# Shaping a minibinder against a condensin-like protein

The target, a condensin-like protein: MIIELDTSLLEIIDNISINQLVFLSLVLDKNQKSHQGITPLIRLVSDSEIQDLIDRNLIQKKDDSKKLMYKPTKELVDKLTPKDILFEQFYTLYPIMVSRPDGTKGFLRSNVKKCRDYYNKLVKGNPDLHNRIITALNFELSDKAMTGKLGYMKTMWKWLTSHEWELIEEQMNINQLETTMLYGTKLR

The starting binder, 64 residues long: NHEKKRKQLRKLIRQVEEEIADTREQLREMPDTYRNARLRRNKEQQLEQLQEILRQLRRELAAQ

Computed backbone of the complex, before any changes:
């Protein structure tokens, strides 16, 4: 059995023992399935070491579980969430391939590393900008899918570097005004 | 005409295969822990989408 120890836990959580580090690493591993080596490792961790992790709100007992069955708290998971999740949310939404108007297919996800680096710098410390970008991308995809114009999507790199969400936000504002004028009430 | 289309399809297949390989490598470097759960889930979803597109491109190439 191979266990990956995340030494960043030592920077995030003060004054934990090596046994507690191993225990947290096992609790944080979603694949702590029936590995035959797990039970002996858990026995090395004292009850007081486990209780300390509980008292610090880092782990909690699973319902229906035995004393060796724990899961991380939301507080611990949130502290450990990877920094790059915002780009991965954007990347997941971006189309892989489209049929271009000239009948050829376009691969839209070239330059992924450059796109990731650019996106991370763009939204660093600004989750509001990330949410604006996601909203604009979803609007464009829905509009272009409905009108048969997905073939006009820019590559992800060109979309990001041209700040395309700003143009799309202008379209969203125009559509909102037109809807308000047609119905005489604001849409929710 | 057919040979131009086959050439374009082979290029697209290579691009998709490269992204599949990159995605698999990223998953191998990323332990399956609670810390990585969202990121791994996104990568697994992307891999499934890429594999479906690859199947479609290969069918289209075989039909040429």
């Amino acid at each position: 059995m191979i266990i990956e120890l995340d030494t960043s836990l030592l920077e995030i959580i003060d004054n934990i023992s090596i046994n507690q580090l191993v225990f947290l690493s096992l609790v944080l591993d979603k694949n702590q399935k029936s590995h035959q080596g797990i039970t002996p490792l858990i026995r090395l961790v004292s009850d007081s070491e486990i209780q300390d992790l509980i008292d610090r709100n880092l782990i909690q007992k699973k319902d229906d579980s035995k004393k060796l069955m724990y899961k991380p708290t939301k507080e611990l998971v949130d502290k450990l969430t990877p920094k790059d999740i915002l780009f991965e949310q954007f990347y997941t939404l971006y189309p892989i391939m489209v049929s271009r108007p000239d009948g050829t297919k376009g691969f839209l996800r070239s330059n992924v590393k450059k796109c990731r680096d650019y996106y991370n710098k763009l939204v660093k410390g600004n989750p509001d900008l990330h949410n604006r970008i996601i909203t604009a991308l979803n609007f464009e995809l829905s509009d272009k899918a409905m009108t048969g114009k997905l073939g006009y999507m820019k590559t992800m790199w060109k979309w990001l570097t041209s700040h395309e969400w700003e143009l799309i936000e202008e379209q969203m504002n125009i559509n909102q005004l037109e809807t308000t004028m047609l119905y005489g009430t604001k849409l929710r | 005409n057919h040979e131009k289309k086959r050439k374009q399809l082979r290029k697209l297949i290579r691009q998709v295969e490269e992204e599949i390989a990159d995605t698999r490598e990223q998953l191998r470097e990323m332990p399956d822990t609670y810390r990585n759960a969202r990121l791994r889930r996104n990568k697994e979803q992307q891999l499934e989408q890429l594999q479906e597109i690859l199947r479609q491109l290969r069918r289209e190439l075989a039909a040429q």

The binder lays two helices against the target. In the starting model, helix 1 meets the target's aromatic Y91 and F107, while helix 2 runs past target residues I85, E88, I96 and M97 to reach K105. The site mixes nonpolar surface with charged side chains, including the target's R109 and R116.

All structures and binding outcomes here are computed predictions, not measurements. Each trial mutates the parent sequence, meaning the best binder so far, and is compared with it.

## The middle of the helices

Q: In trial 1, does the binder gain or lose predicted affinity with E to D at position 19 and Y to R at position 34?

A: It gains predicted affinity, and both mutations join the parent sequence. The shorter D19 keeps the hydrogen bond to target Y91 and the contact with F107. Position 34 leaves the patch around target L28 for a salt bridge with E4. The binder also shifts, pairing its D22 with target R116, so the benefit could have several sources.

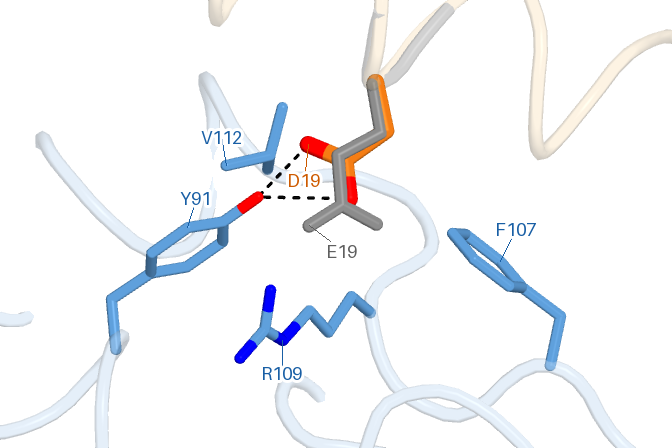
E to D at position 19 near target Y91, F107, R109 and V112, with the old side chain gray, the new one orange and target residues blue. Dashes in these pictures mark polar contacts in a single prediction; only those that persist from model to model count as bonds in the text.

Q: Is modelled binding worse or better with Q to K at position 15 and Q to M at position 46?

A: Far worse, the model predicts. K15 still rests on target F107, but M46 gives up the hydrogen bond to target T92 and the contact with Y91. Losing glutamine's polar amide may be costly, though the lysine could share the blame.

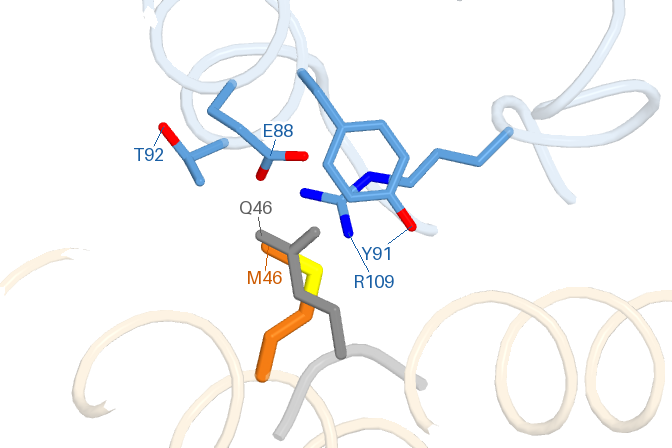
Q to M at position 46, with target E88, Y91, T92 and R109.

Q: Is predicted binding lower or higher after D to E at position 19 and Q to H at position 26?

A: It is predicted to be lower. E19 reaches target R109 to form a salt bridge, while position 26 swaps target R116 for a hydrogen bond to D84. These contacts look reasonable and do not explain the decline.

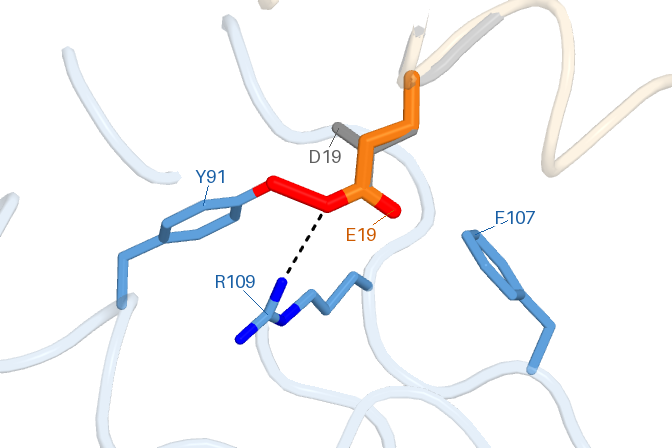
D to E at position 19, with target Y91, F107 and R109.

Q: Does combining D to Y at position 22 with K to L at position 43 enhance predicted binding?

A: Yes, predicted binding improves, and both mutations are kept. Y22 trades a salt bridge with target R116 for contact with F87, E88 and Y91, still touching V112 and hydrogen bonding to E88. L43 gives up the salt bridge to target E88 and settles against Y91 and T92. As the pose shifts, binder D19 pairs with target R109, and binder Q15 hydrogen bonds to target S110. Covering nonpolar surface plausibly outweighs the lost charge pairs.

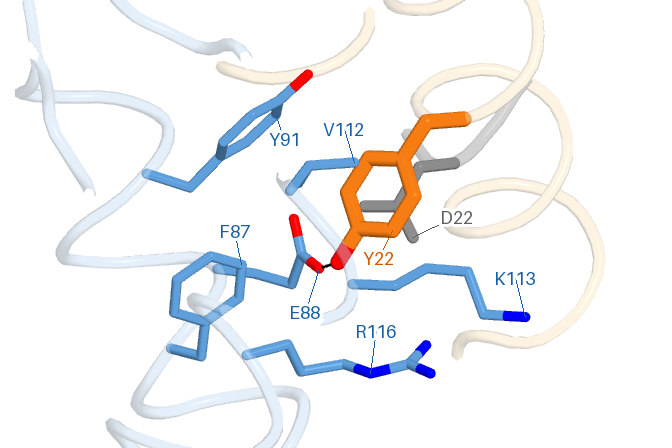
D to Y at position 22, with target F87, E88, Y91, V112, K113 and R116.

## Along the length of the binding face

Q: Does a variant with L to K at position 39 and I to V at position 53 gain or lose predicted affinity?

A: It loses a great deal of predicted affinity. K39 stays on target I85 and E88 but loses Q89, and forms no salt bridge with the glutamate. The smaller V53 only grazes target I96 and M97. Both mutations probably thin the nonpolar packing, and new salt bridges from binder R34 and R35 do not compensate.

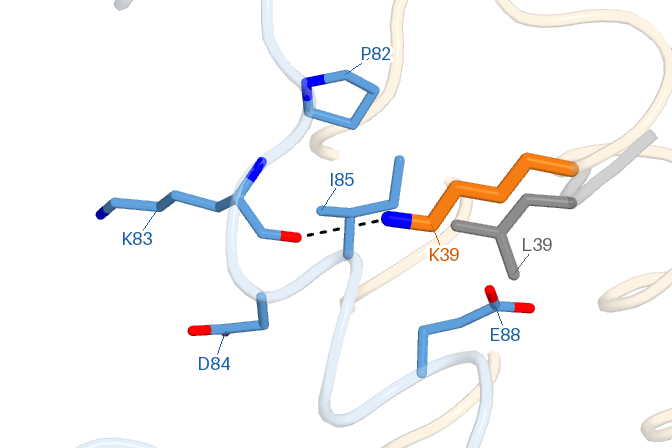
L to K at position 39, with target P82, K83, D84, I85 and E88.

Q: Is computed binding worse or better with T to V at position 23 and Q to E at position 56?

A: Neither; computed binding is about the same, so the parent sequence stands. Valine, similar in shape to threonine, replaces a hydrogen bond to target Y91 with packing, apparently an even exchange. Position 56 has no lasting contact in either form.

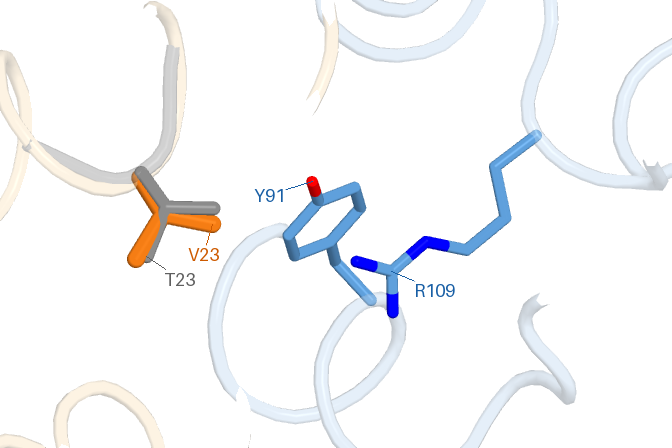
T to V at position 23, with target Y91 and R109.

Q: Is binding expected to be lower or higher after Q to T at position 8 and E to W at position 60?

A: Lower, by prediction. Position 8 loses a glancing contact with target T104, and position 60 loses its salt bridge to target K105. Tryptophan finds no stable partner in return, which makes the missing charge pair the likelier cause.

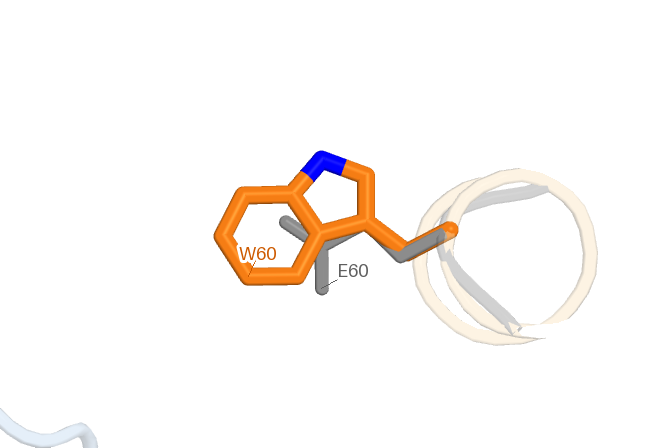
E to W at position 60, with no target residue near enough to draw.

Q: Does pairing D to L at position 19 with Q to W at position 46 enhance modelled binding?

A: No, it sharply reduces modelled binding. In the parent sequence, these positions make polar links to target Y91, T92 and R109. The variant sits in a different pose, with L19 brushing target I18 and N19, and W46 against target L41 and L44. Those polar links may help locate the binder, or the tryptophan may simply not fit.

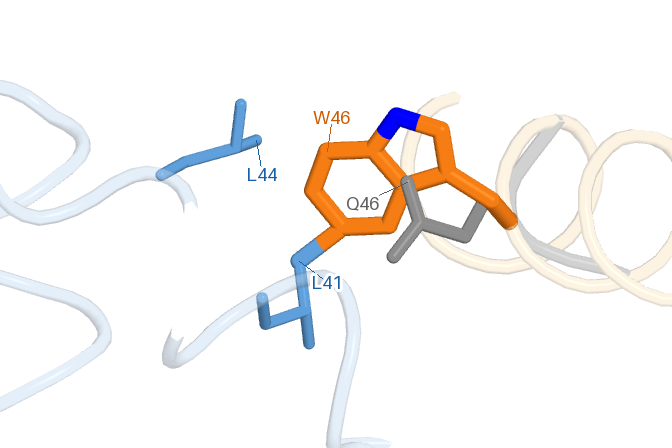
Q to W at position 46, with target L41 and L44.

## The loop and the helices on either side

Q: Does T to N at position 33 make the binder gain or lose predicted affinity?

A: Neither; predicted affinity is essentially unchanged, and the mutation is not kept. This loop residue goes from skimming target E11 to resting on I12, with no evident benefit.

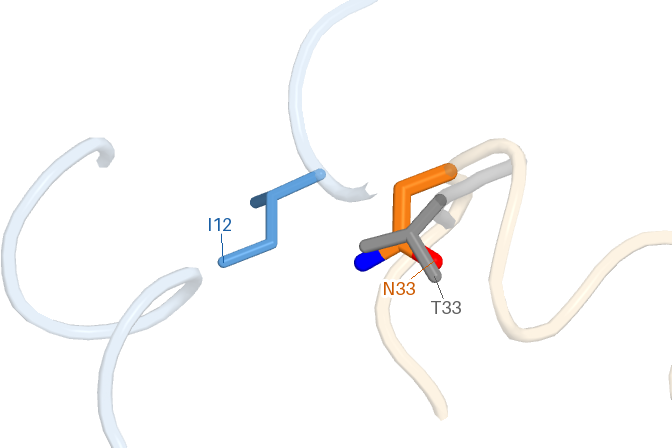
T to N at position 33, with target I12.

Q: Is predicted binding worse or better with Q to H at position 8 and D to E at position 19?

A: It is predicted to be far worse. H8 hardly reaches target K105. E19 keeps aspartate's links to target Y91, F107 and R109, but binder Q15 loses its hydrogen bond to target S110. Glutamate's extra length may disturb the fit of helix 1. That agrees with the earlier trials at position 19, although none changes it alone.

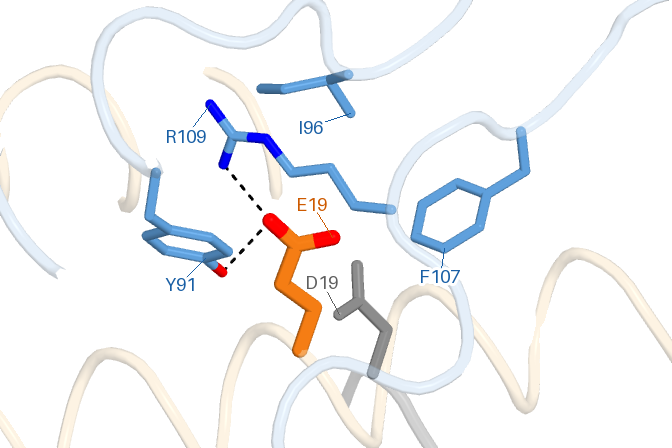
D to E at position 19, with target Y91, I96, F107 and R109.

Q: Is computed binding lower or higher after R to E at position 41?

A: Neither; it computes as much the same, and the parent sequence stays. Neither side chain makes a lasting contact with the target, which probably explains why reversing the charge matters so little.

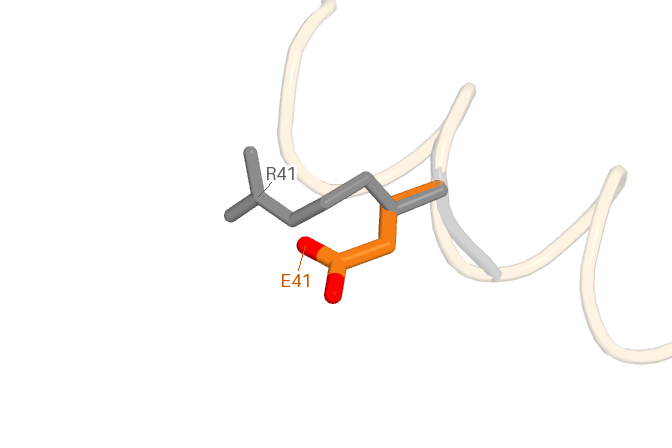
R to E at position 41, with no target residue near enough to draw.

Q: Does the variant with L to R at position 12 and I to L at position 53 enhance predicted binding?

A: No, it reduces predicted binding. Position 12 switches from packing against target K105 to hydrogen bonding with its backbone, and position 53 moves off target I96 onto M97 and K105. The pose shifts, and binder L39 loses target I85 and Q89. As with valine earlier, a looser hold on target I96 may contribute.

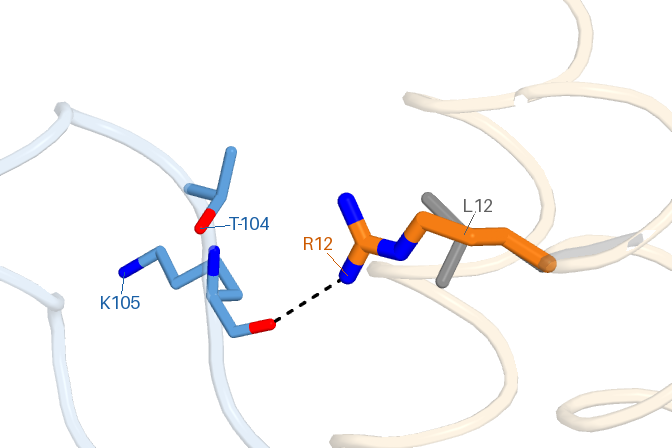
L to R at position 12, with target T104 and K105.

## Around target Y91 and R109, and out to the loop

Q: Is predicted affinity gained or lost with T to N at position 33 and Q to H at position 46?

A: Predicted affinity falls. N33 only grazes target E11 and I12. H46 keeps the hydrogen bond to target R109 and lies against Y91 and I96, but loses the bond to the T92 backbone. Since the loop mutation is neutral alone, histidine is the likely cause.

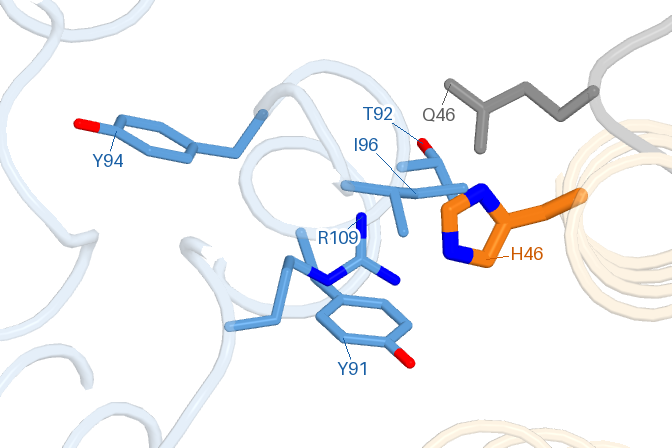
Q to H at position 46, with target Y91, T92, Y94, I96 and R109.

Q: Is modelled binding worse or better with Q to M at position 15 and L to K at position 50?

A: Neither; modelled binding holds about level, and the pair is not carried forward. M15 touches target F107 and S110 without glutamine's hydrogen bond. K50 stays against target I96 and adds a hydrogen bond to Y91, but brings its positive charge close to R109. Gains and losses may cancel.

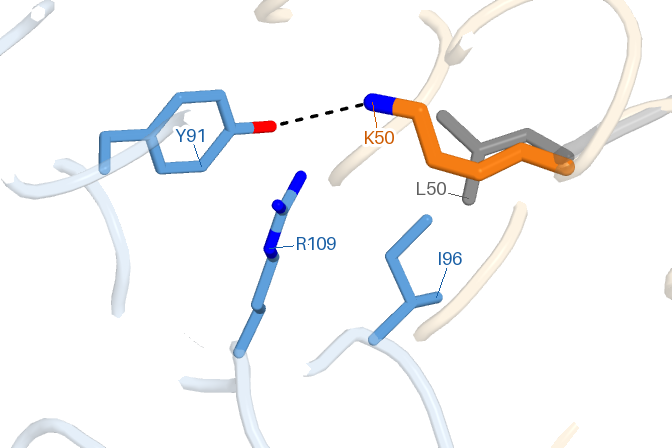
L to K at position 50, with target Y91, I96 and R109.

Q: Is expected binding lower or higher after Y to H at position 22 and T to K at position 33?

A: It is expected to be much lower. H22 still hydrogen bonds to target E88 and touches Y91 and V112, but no longer reaches F87. K33 trades a faint contact with target E11 for a salt bridge to D6. The result suggests that tyrosine's larger ring matters, though this trial does not isolate it.

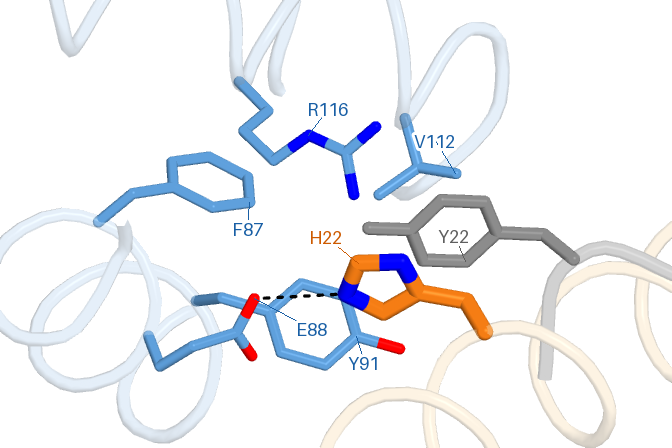
Y to H at position 22, with target F87, E88, Y91, V112 and R116.

Q: Does Q to N at position 46 enhance predicted binding?

A: Yes, it enhances predicted binding, and the mutation is kept. Like glutamine, N46 touches target T92 and hydrogen bonds to its backbone and to R109. Elsewhere, binder I53 gains contact with target M97, and binder R34 with target E11. The shorter amide may let helix 2 sit more snugly while making the same bonds.

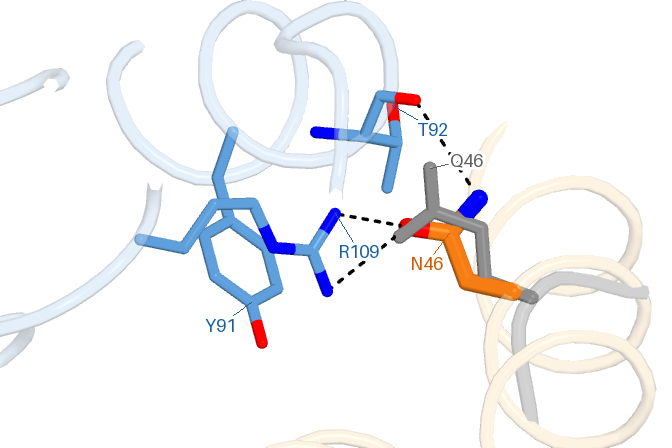
Q to N at position 46, with target Y91, T92 and R109.

## What this target wants from a binder

The best design overall carries D19, Y22, R34, L43 and N46, and is predicted to bind far better than the starting binder, with a confidently modelled interface.

Its sequence: NHEKKRKQLRKLIRQVEEDIAYTREQLREMPDTRRNARLRRNLEQNLEQLQEILRQLRRELAAQ

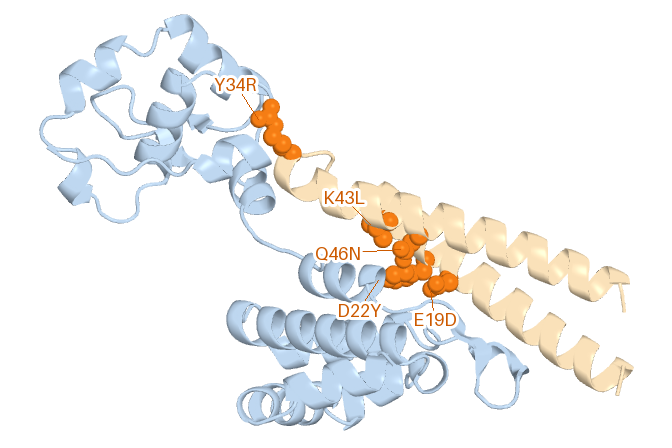
The whole final complex, with the target pale blue, the binder pale orange and side chains that differ from the start as orange spheres.

The predictions favor a binder built around target Y91 and R109. Short polar side chains suit this center: aspartate at position 19 links both residues, and asparagine at 46 links R109 to the target's T92 backbone. Only the asparagine's benefit is shown in isolation. Beside them, the favored combination is tyrosine at 22, reaching target F87, and leucine at 43, covering target Y91 and T92.

Farther out, the models favor keeping binder L39 against target I85, I53 against target I96, and E60 paired with target K105. Binder Q15 and V16 cover target F107, while R34 ends up making a backbone hydrogen bond with target E11.

The predictions argue against glutamate or leucine at 19, bulkier residues at 46, a smaller ring at 22, and disturbing the packing at 12, 39 and 53, although that evidence comes from paired mutations. Positions 41 and 56, which lack lasting contacts, tolerate the charge changes tried. An added salt bridge is a poor guide here, since several variants gain one and still lose predicted affinity.